# Mutating a minibinder against glucosamine 6-phosphate N-acetyltransferase

The target is glucosamine 6-phosphate N-acetyltransferase from Zoopagomycota.

Target sequence: MFNPNLIASASKNALPEGYVLRPLMPTDYAKGFLECLAELAEVGPVKEETFLEQYREMKESGTYYVHVIEDTHRGRVVASATLLIERKFLRGCSKAGHIEDVVVSASERGKRLGVLLITQLRHAAQVLGCYKLLLNCSDKNIGFYEKCGLTQQDVQMKLYLSPPASPEQEPVVAGLASTTQPLTQTS

Starting minibinder: SSKLDNLMQMEEEGGDEEEMRAELEELAEGMSIEEMKALLKMLDQNGYYSLAEILFEIIKARSEEEQ

Co-folded model of the target and the binder:
Amino acid sequence: MFNPNLIASASKNALPEGYVLRPLMPTDYAKGFLECLAELAEVGPVKEETFLEQYREMKESGTYYVHVIEDTHRGRVVASATLLIERKFLRGCSKAGHIEDVVVSASERGKRLGVLLITQLRHAAQVLGCYKLLLNCSDKNIGFYEKCGLTQQDVQMKLYLSPPASPEQEPVVAGLASTTQPLTQTS
Amino acid sequence: SSKLDNLMQMEEEGGDEEEMRAELEELAEGMSIEEMKALLKMLDQNGYYSLAEILFEIIKARSEEEQ
């Protein structure tokens, strides 16, 4: 997915014997990467060719830093986390790092793999020149991320989108808010 | 081979991916699919993930041509 030299030696050396921290690879489809992600959220059936196409697009964008931890004795992916780079015009054309899709397989809990992943993503973000790291999490995980050095700031706002309407059936936008006050959030 | 050793050194030094791809494609021209799979396993086991990814793409392209 990305240049392996971005992974700190300290992060590699912190792993239990037989565990490897590395970039996502195309071969991870066969190593249970999507099964690992399914412990986090809905994945659904994904054919290998669909995975490889998504992999190629994410790599070509240059903004996805998908990390995995492999248990080499089993040849299985057991944890993953993604660093996504957001380019901004704000703060003199800056970068922000977003932490996404943090998962540790339930059988691997208590081995501090989550802390190691976050520590590595923080290192990668620093090397890439990000001025901050951002994530959203459930209330149960706030304490974990605070121990990793993050602080609670804002709330997430979410709107689920429908598939685009047929050209012949344009949706009636009855809910255009009459609010004239701009909502602004500086980063 | 000396070409393989040079490729491995290129990755260790953060070398150009396009250059590594061109040299790995040249090396792989003389290899069977089975030999390339063995090389992929060796590169993966020794932490040469960029070269292993490139070789995966070469194997996949050649396998599709032979079908």

Every structure and outcome here comes from computational prediction, and none from an assay.

## Helix 4 and its neighbours

Does the binder mutation pair E17D/E53I improve or worsen predicted binding? E17, in helix 2, and E53, in helix 4, both form salt bridges with target K59. E53 also packs against target P26, Y55 and K59 and hydrogen-bonds to Y55 and the M1 backbone.

Result: It worsens it greatly, leaving no reliable pose. Aspartate is shorter than glutamate and isoleucine cannot make polar bonds, so K59 may lose both partners.

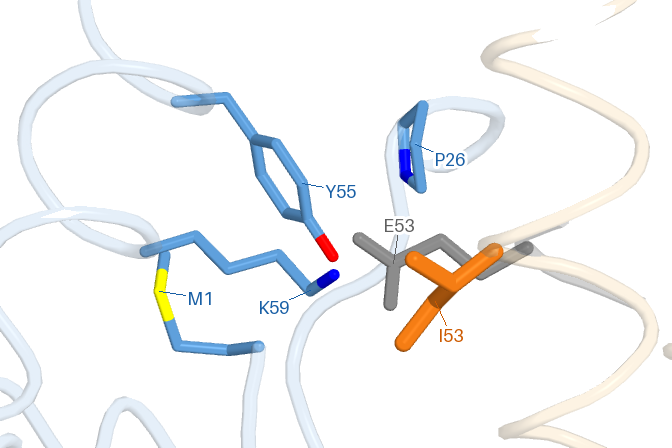
E53I beside target M1, P26, Y55 and K59, with the old side chain gray, the new one orange and target residues blue. Dashes in these pictures mark polar contacts in a single prediction; the text follows the consensus of the predictions, so the two can differ.

On a budget that covers only predicted improvements, does E17L/S50H/E53I qualify? Besides the two glutamates paired with target K59, it replaces S50, which grazes target P4.

Result: It doesn't; predicted binding collapses, and the model cannot place the binder confidently. Neither leucine nor isoleucine can balance the lysine's charge, a plausible cause.

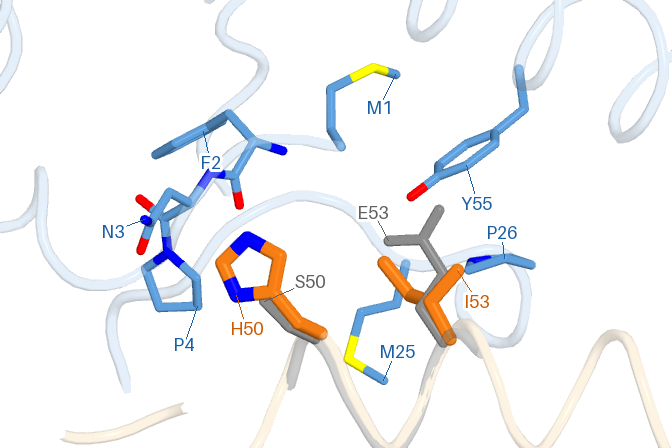
E53I and S50H laid onto the parent's pose, near target M1, P4, P26 and Y55.

How is predicted binding affected by E11Q/K60R/S63K? E11, in helix 1, brushes target P4 and N5. In helix 4, K60 forms a salt bridge with target E49 and packs against target L52, while S63 has no lasting contact.

Result: Positively, and this variant becomes the parent. The contacts stay the same, so they don't explain the gain. Arginine's broad charged tip may suit E49 better, but no mutation is tested alone.

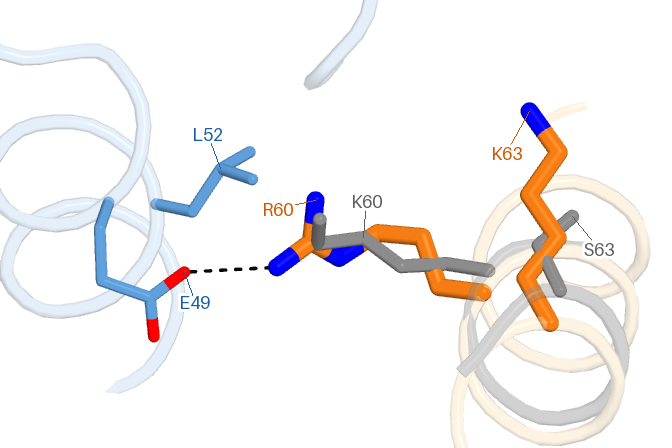
K60R and S63K with target E49 and L52.

Is L40F/D44K/Y49F predicted to help or hurt? In helix 3, L40 skims target T27, and D44 pairs with target K31 while sitting near the like-charged E70. Y49, in helix 4, rests on target P4, R22 and M25.

Result: It hurts badly, and no dependable pose emerges. Lysine at 44 could repel K31, though the lost tyrosine hydroxyl or the added bulk at 40 may also matter.

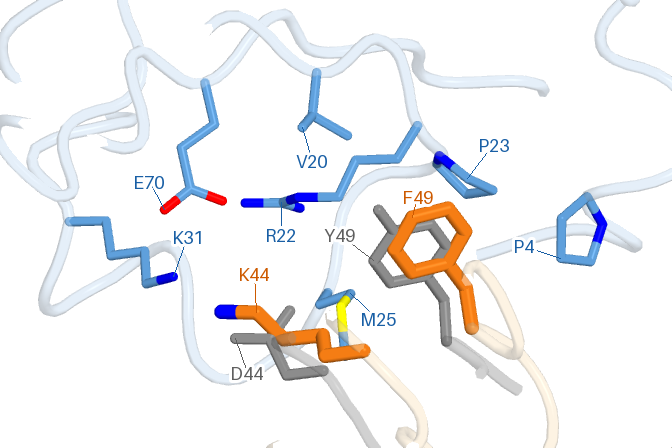
Y49F and D44K among target P4, R22, M25, K31 and E70.

Would Y49Q/F56V earn a place on a shortlist of predicted gains? Binder Y49 covers target P4, R22 and M25, and F56, further along helix 4, covers target P26, T27 and L52.

Result: No; predicted binding plunges and the pose is uncertain. Losing two aromatic rings probably removes much of the nonpolar packing.

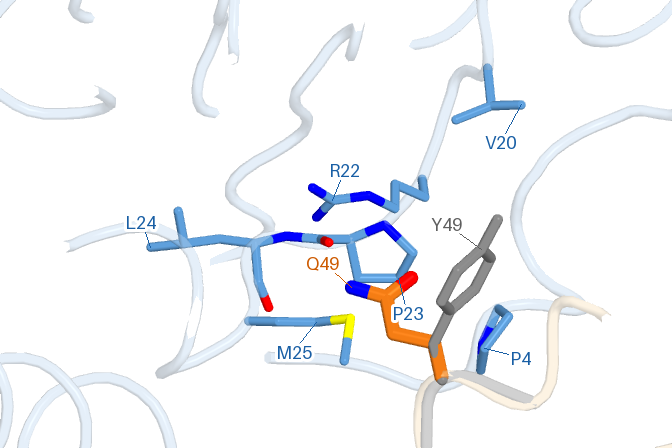
Y49Q superimposed on the parent's pose, near target P4, R22 and M25.

What does S50H/E53W/F56M do to predicted binding? S50 lightly touches target F2, N3 and P4, E53 bonds to target M1, Y55 and K59, and F56 lies against target P26, T27 and L52.

Result: It weakens it sharply, with no trustworthy placement. Histidine and tryptophan may crowd the target's N-terminus, while flexible methionine may stand in poorly for a flat ring.

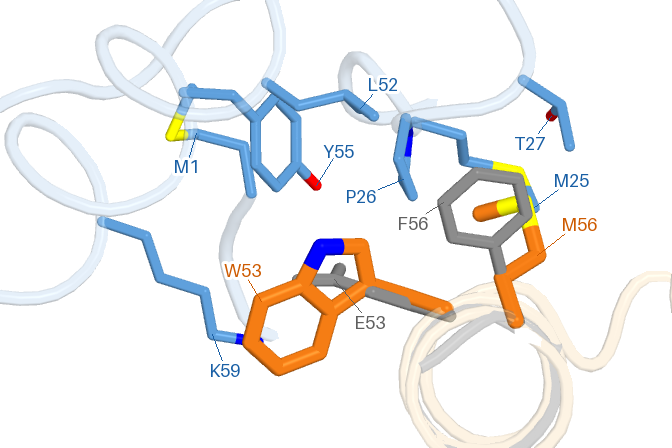
E53W and F56M laid onto the parent's pose, near target M1, P26, L52, Y55 and K59.

Can you tell me whether F56V/R60N raises or lowers predicted binding? Both original residues pack against target L52; F56 also meets target P26 and T27, and R60 pairs with target E49.

Result: It lowers it a great deal. V56 keeps only P26, while N60 loses the salt bridge and just grazes L52. The shorter side chains apparently cannot reach across this patch.

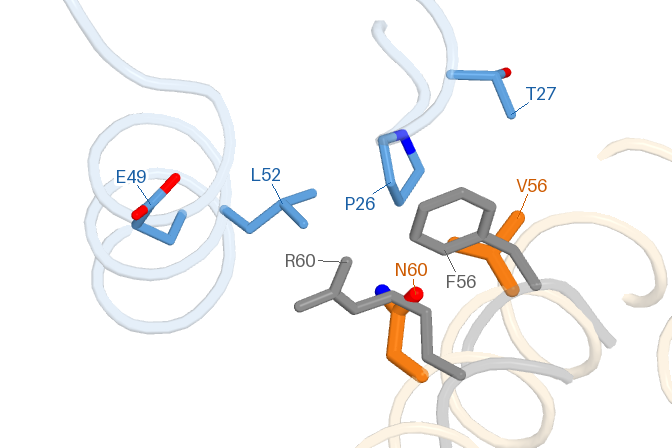
F56V and R60N with target P26, T27, E49 and L52.

If only predicted gains are worth making, is S50W/E53F? S50 sits at the edge of target F2, N3 and P4, and E53 makes its polar bonds to target M1, Y55 and K59.

Result: It isn't; predicted binding drops steeply, without a credible pose. Tryptophan may be too large for serine's place, and phenylalanine cannot supply glutamate's bonds.

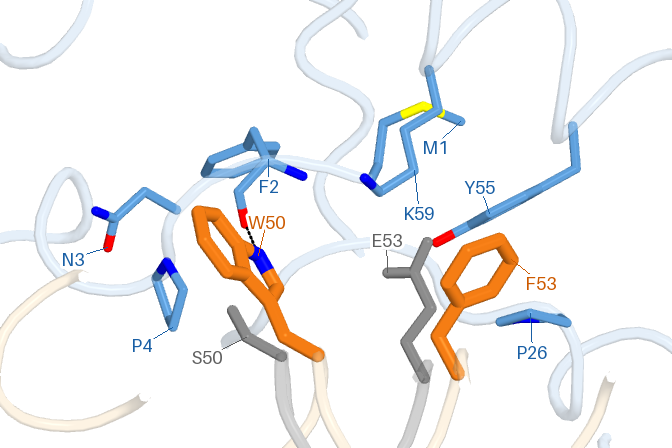
E53F and S50W near target M1, F2, N3, P4, Y55 and K59.

How does predicted binding respond to E13K/L40V/E53A? E13, in helix 1, brushes target N5, L40 brushes target T27, and E53 lies against target P26, Y55 and K59.

Result: Negatively. K13 has no stable contact, V40 still skims T27, and A53 retains only P26. Binder E57 now pairs with K59, but binder R21 brings a like charge near it, and binder Y49 trades target P4 for V20. Alanine probably leaves too much of the site empty.

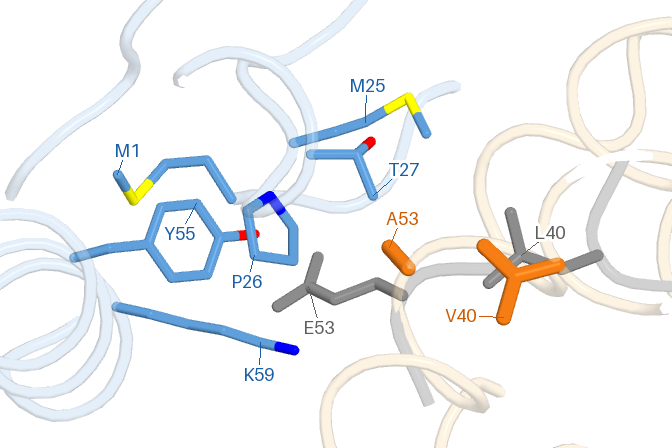
E53A and L40V near target P26, T27, Y55 and K59.

## Around the target's N-terminus

Is Q11R/Y49L/S50M better or worse for predicted binding? All three original residues meet target P4: Q11 and S50 lightly, and Y49 as part of its packing across target R22 and M25.

Result: Far worse, and the binder's position is unresolved. Leucine may cover less than the tyrosine ring does, though the two larger neighbours could also interfere.

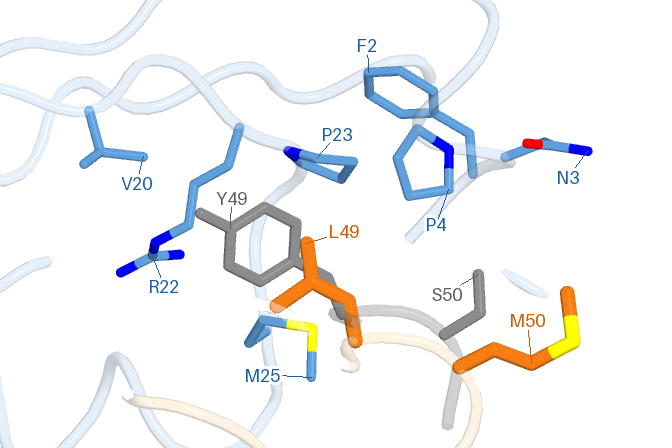
Y49L and S50M near target F2, P4, R22 and M25.

Does E12D/E13Q/G14A make the cut as a predicted improvement? At the end of helix 1, E12 forms a backbone hydrogen bond with target N5, and E13 grazes that residue. G14, in the following loop, skims target N3 and N5.

Result: It doesn't; predicted binding goes down. D12 loses the hydrogen bond and only brushes N5, Q13 has no persistent contact, and A14 touches what glycine did. Replacing flexible glycine may shift the turn that presents the bond.

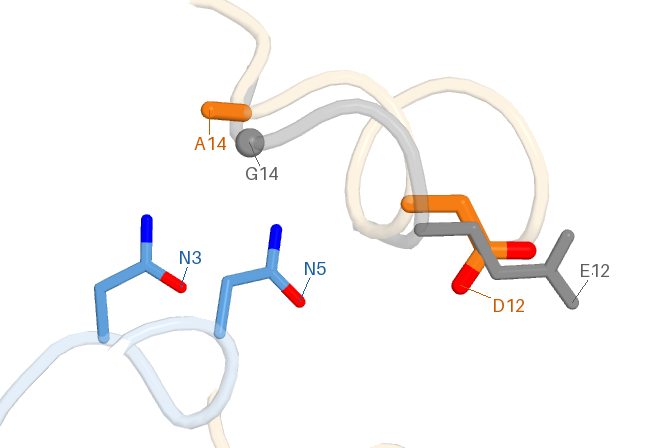
G14A and E12D with target N3 and N5.

What is the predicted effect of G14E/Y49D/F56L? G14 lies lightly against target N3 and N5, while Y49 and F56 pack on either side of the target's M25–P26 stretch.

Result: Strongly negative, with no convincing pose. Both rings are gone again, and a short, charged aspartate seems ill suited to covering proline and methionine.

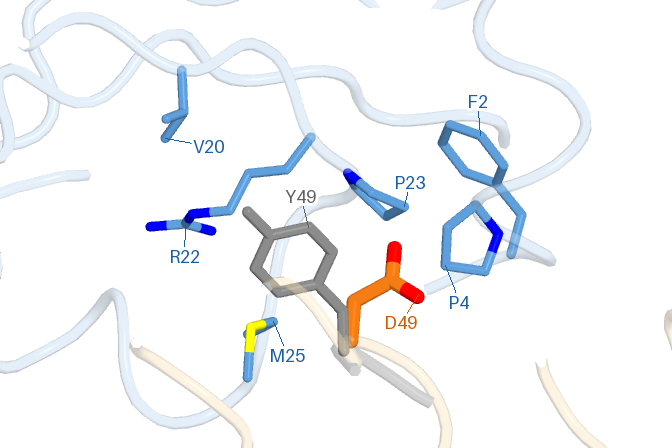
Y49D superimposed on the parent's pose, near target P4, V20, R22 and M25.

## The face around target M25 and P26

Does D5E/D44M strengthen or weaken predicted binding? D5, in helix 1, has no regular target contact. D44 forms a salt bridge with target K31 but lies near the acidic target E70.

Result: It strengthens it, and this variant is the new parent. E5 remains out of contact. M44 gives up the salt bridge to pack against target R22 and M25, and binder Y49 adds target P23. Extra packing and relief from E70's charge are likely reasons, although D44M is not tested alone.

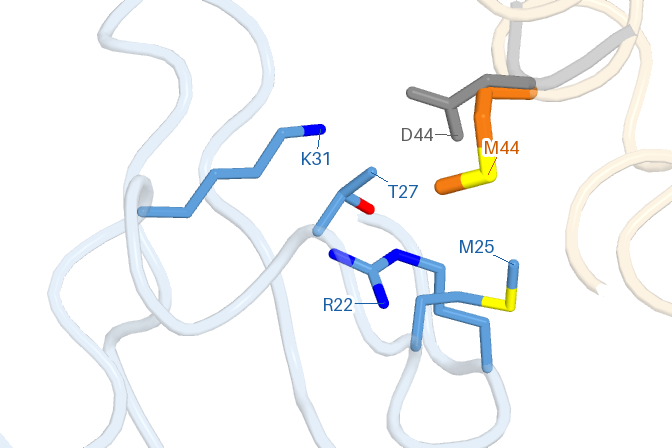
D44M with target R22, M25, T27 and K31.

With funds only for predicted gains, does E17A/F56L qualify? E17 pairs with target K59, and F56 rests on target P26, T27 and L52.

Result: No; predicted binding falls a long way. A17 loses its salt bridge, and L56 keeps P26 and T27 but misses L52. Binder R60 also loses L52, and binder Y49 and E53 lose target M25, suggesting that helix 4 sits less snugly.

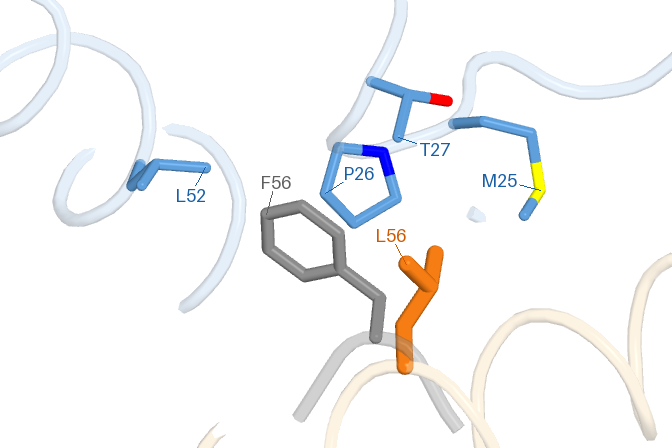
F56L with target M25, P26, T27 and L52.

How is predicted binding affected by N6R/E53Y? N6, in helix 1, makes no consistent contact. E53 packs against target M25, P26, Y55 and K59, with two hydrogen bonds and a salt bridge.

Result: It isn't, really, and the parent stays. R6 remains out of contact. Y53 loses the polar bonds and M25 but still packs against P26, Y55 and K59. The ring may compensate, so charge at 53 appears dispensable in this parent, where E17 is retained.

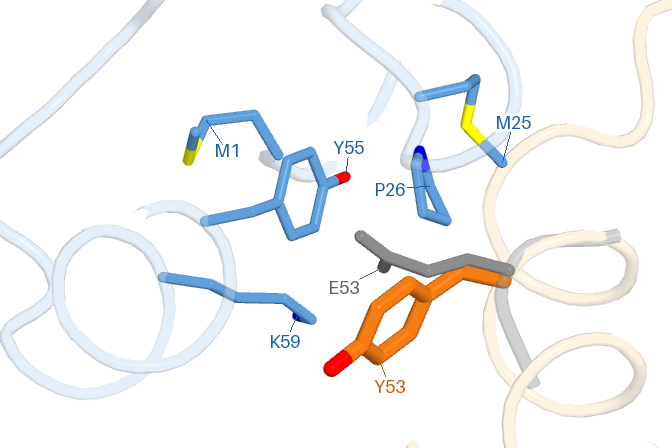
E53Y with target M1, M25, P26, Y55 and K59.

Does Y49I/A52F/F56W improve or worsen predicted binding? Y49 spans target P4, R22, P23 and M25, binder A52 just reaches M25, and F56 covers target P26, T27 and L52.

Result: It worsens it severely, and no pose is well supported. Larger rings at 52 and 56 may hold the helix away, while branched isoleucine may fit tyrosine's site poorly.

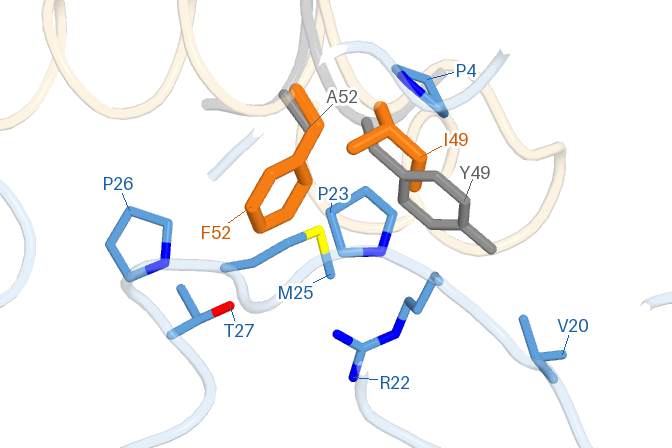
Y49I and A52F near target P4, R22, P23, M25 and P26.

## Helices 2 and 3

Would E17K/L40D/Y49F pass a screen for better predicted binding? E17 pairs with target K59, L40 grazes target T27, and Y49 packs across target P4, R22, P23 and M25.

Result: It wouldn't; predicted binding is far weaker and the placement unreliable. Lysine at 17 could repel K59, and aspartate at 40 could disturb the binder's own packing. The cost of Y49F itself stays unknown.

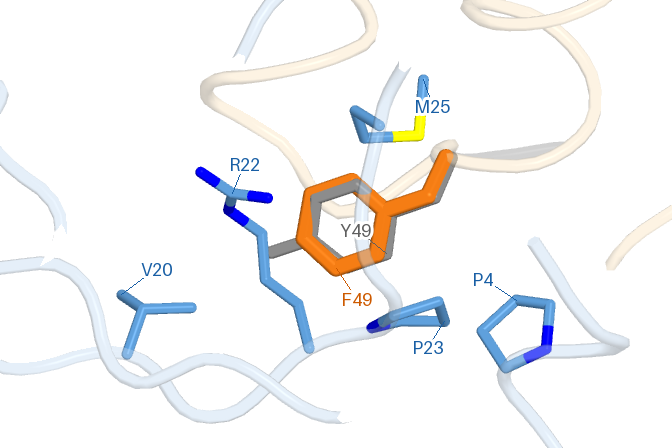
Y49F laid onto the parent's pose, near target P4, R22, P23 and M25.

What happens to predicted binding with E18A/K37Q? Neither E18, in helix 2, nor K37, in helix 3, has a sustained contact with the target.

Result: Very little, so the parent stays. The new residues also stay out of contact, which probably explains the indifference.

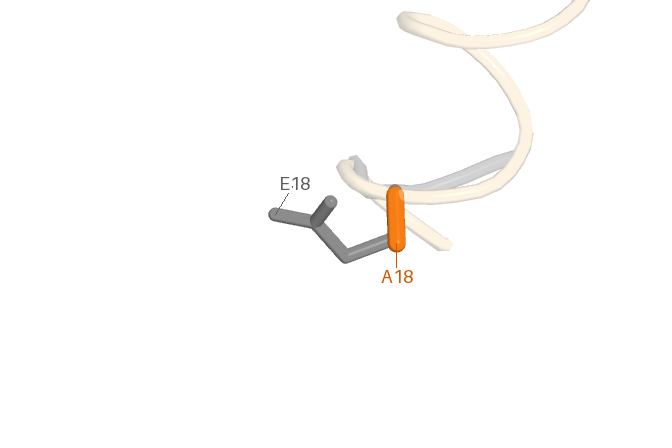
E18A, with no target residue close enough to be drawn.

## What the predictions favor

The best design overall carries D5E/E11Q/D44M/K60R/S63K. It is predicted to bind far better than the starting design, with a confidently modelled interface.

Final sequence: SSKLENLMQMQEEGGDEEEMRAELEELAEGMSIEEMKALLKMLMQNGYYSLAEILFEIIRARKEEEQ

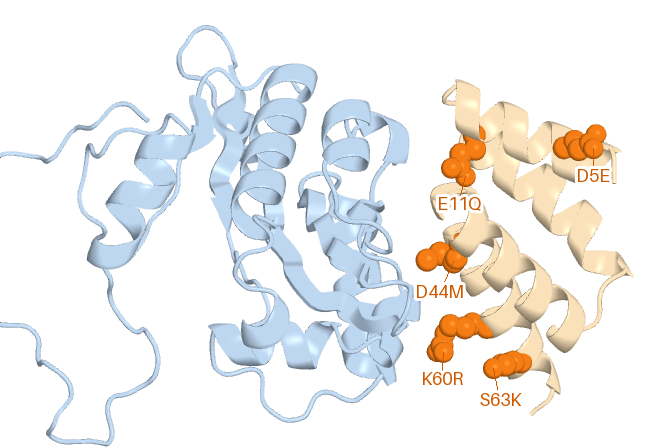
The final complex, with the target pale blue, the binder pale orange and side chains that differ from the start as orange spheres.

The predictions favor a nonpolar centre built on binder helix 4: tyrosine at 49 over target P4, R22, P23 and M25, and phenylalanine at 56 over target P26, T27 and L52. Methionine at 44, in helix 3, extends that packing. Position 53 prefers a side chain that reaches target Y55 and K59, with glutamate and tyrosine faring about equally.

Around that centre, they favor glutamate at 17 facing target K59, a long basic residue at 60 facing target E49, and an unchanged turn at 12–14 beside target N5.

They argue against replacing the rings at 49 and 56, adding bulk at 50 or 52, shortening 53 or 60, and placing lysine opposite target K31 or K59. Because every variant combines mutations, these preferences for individual positions remain inferences.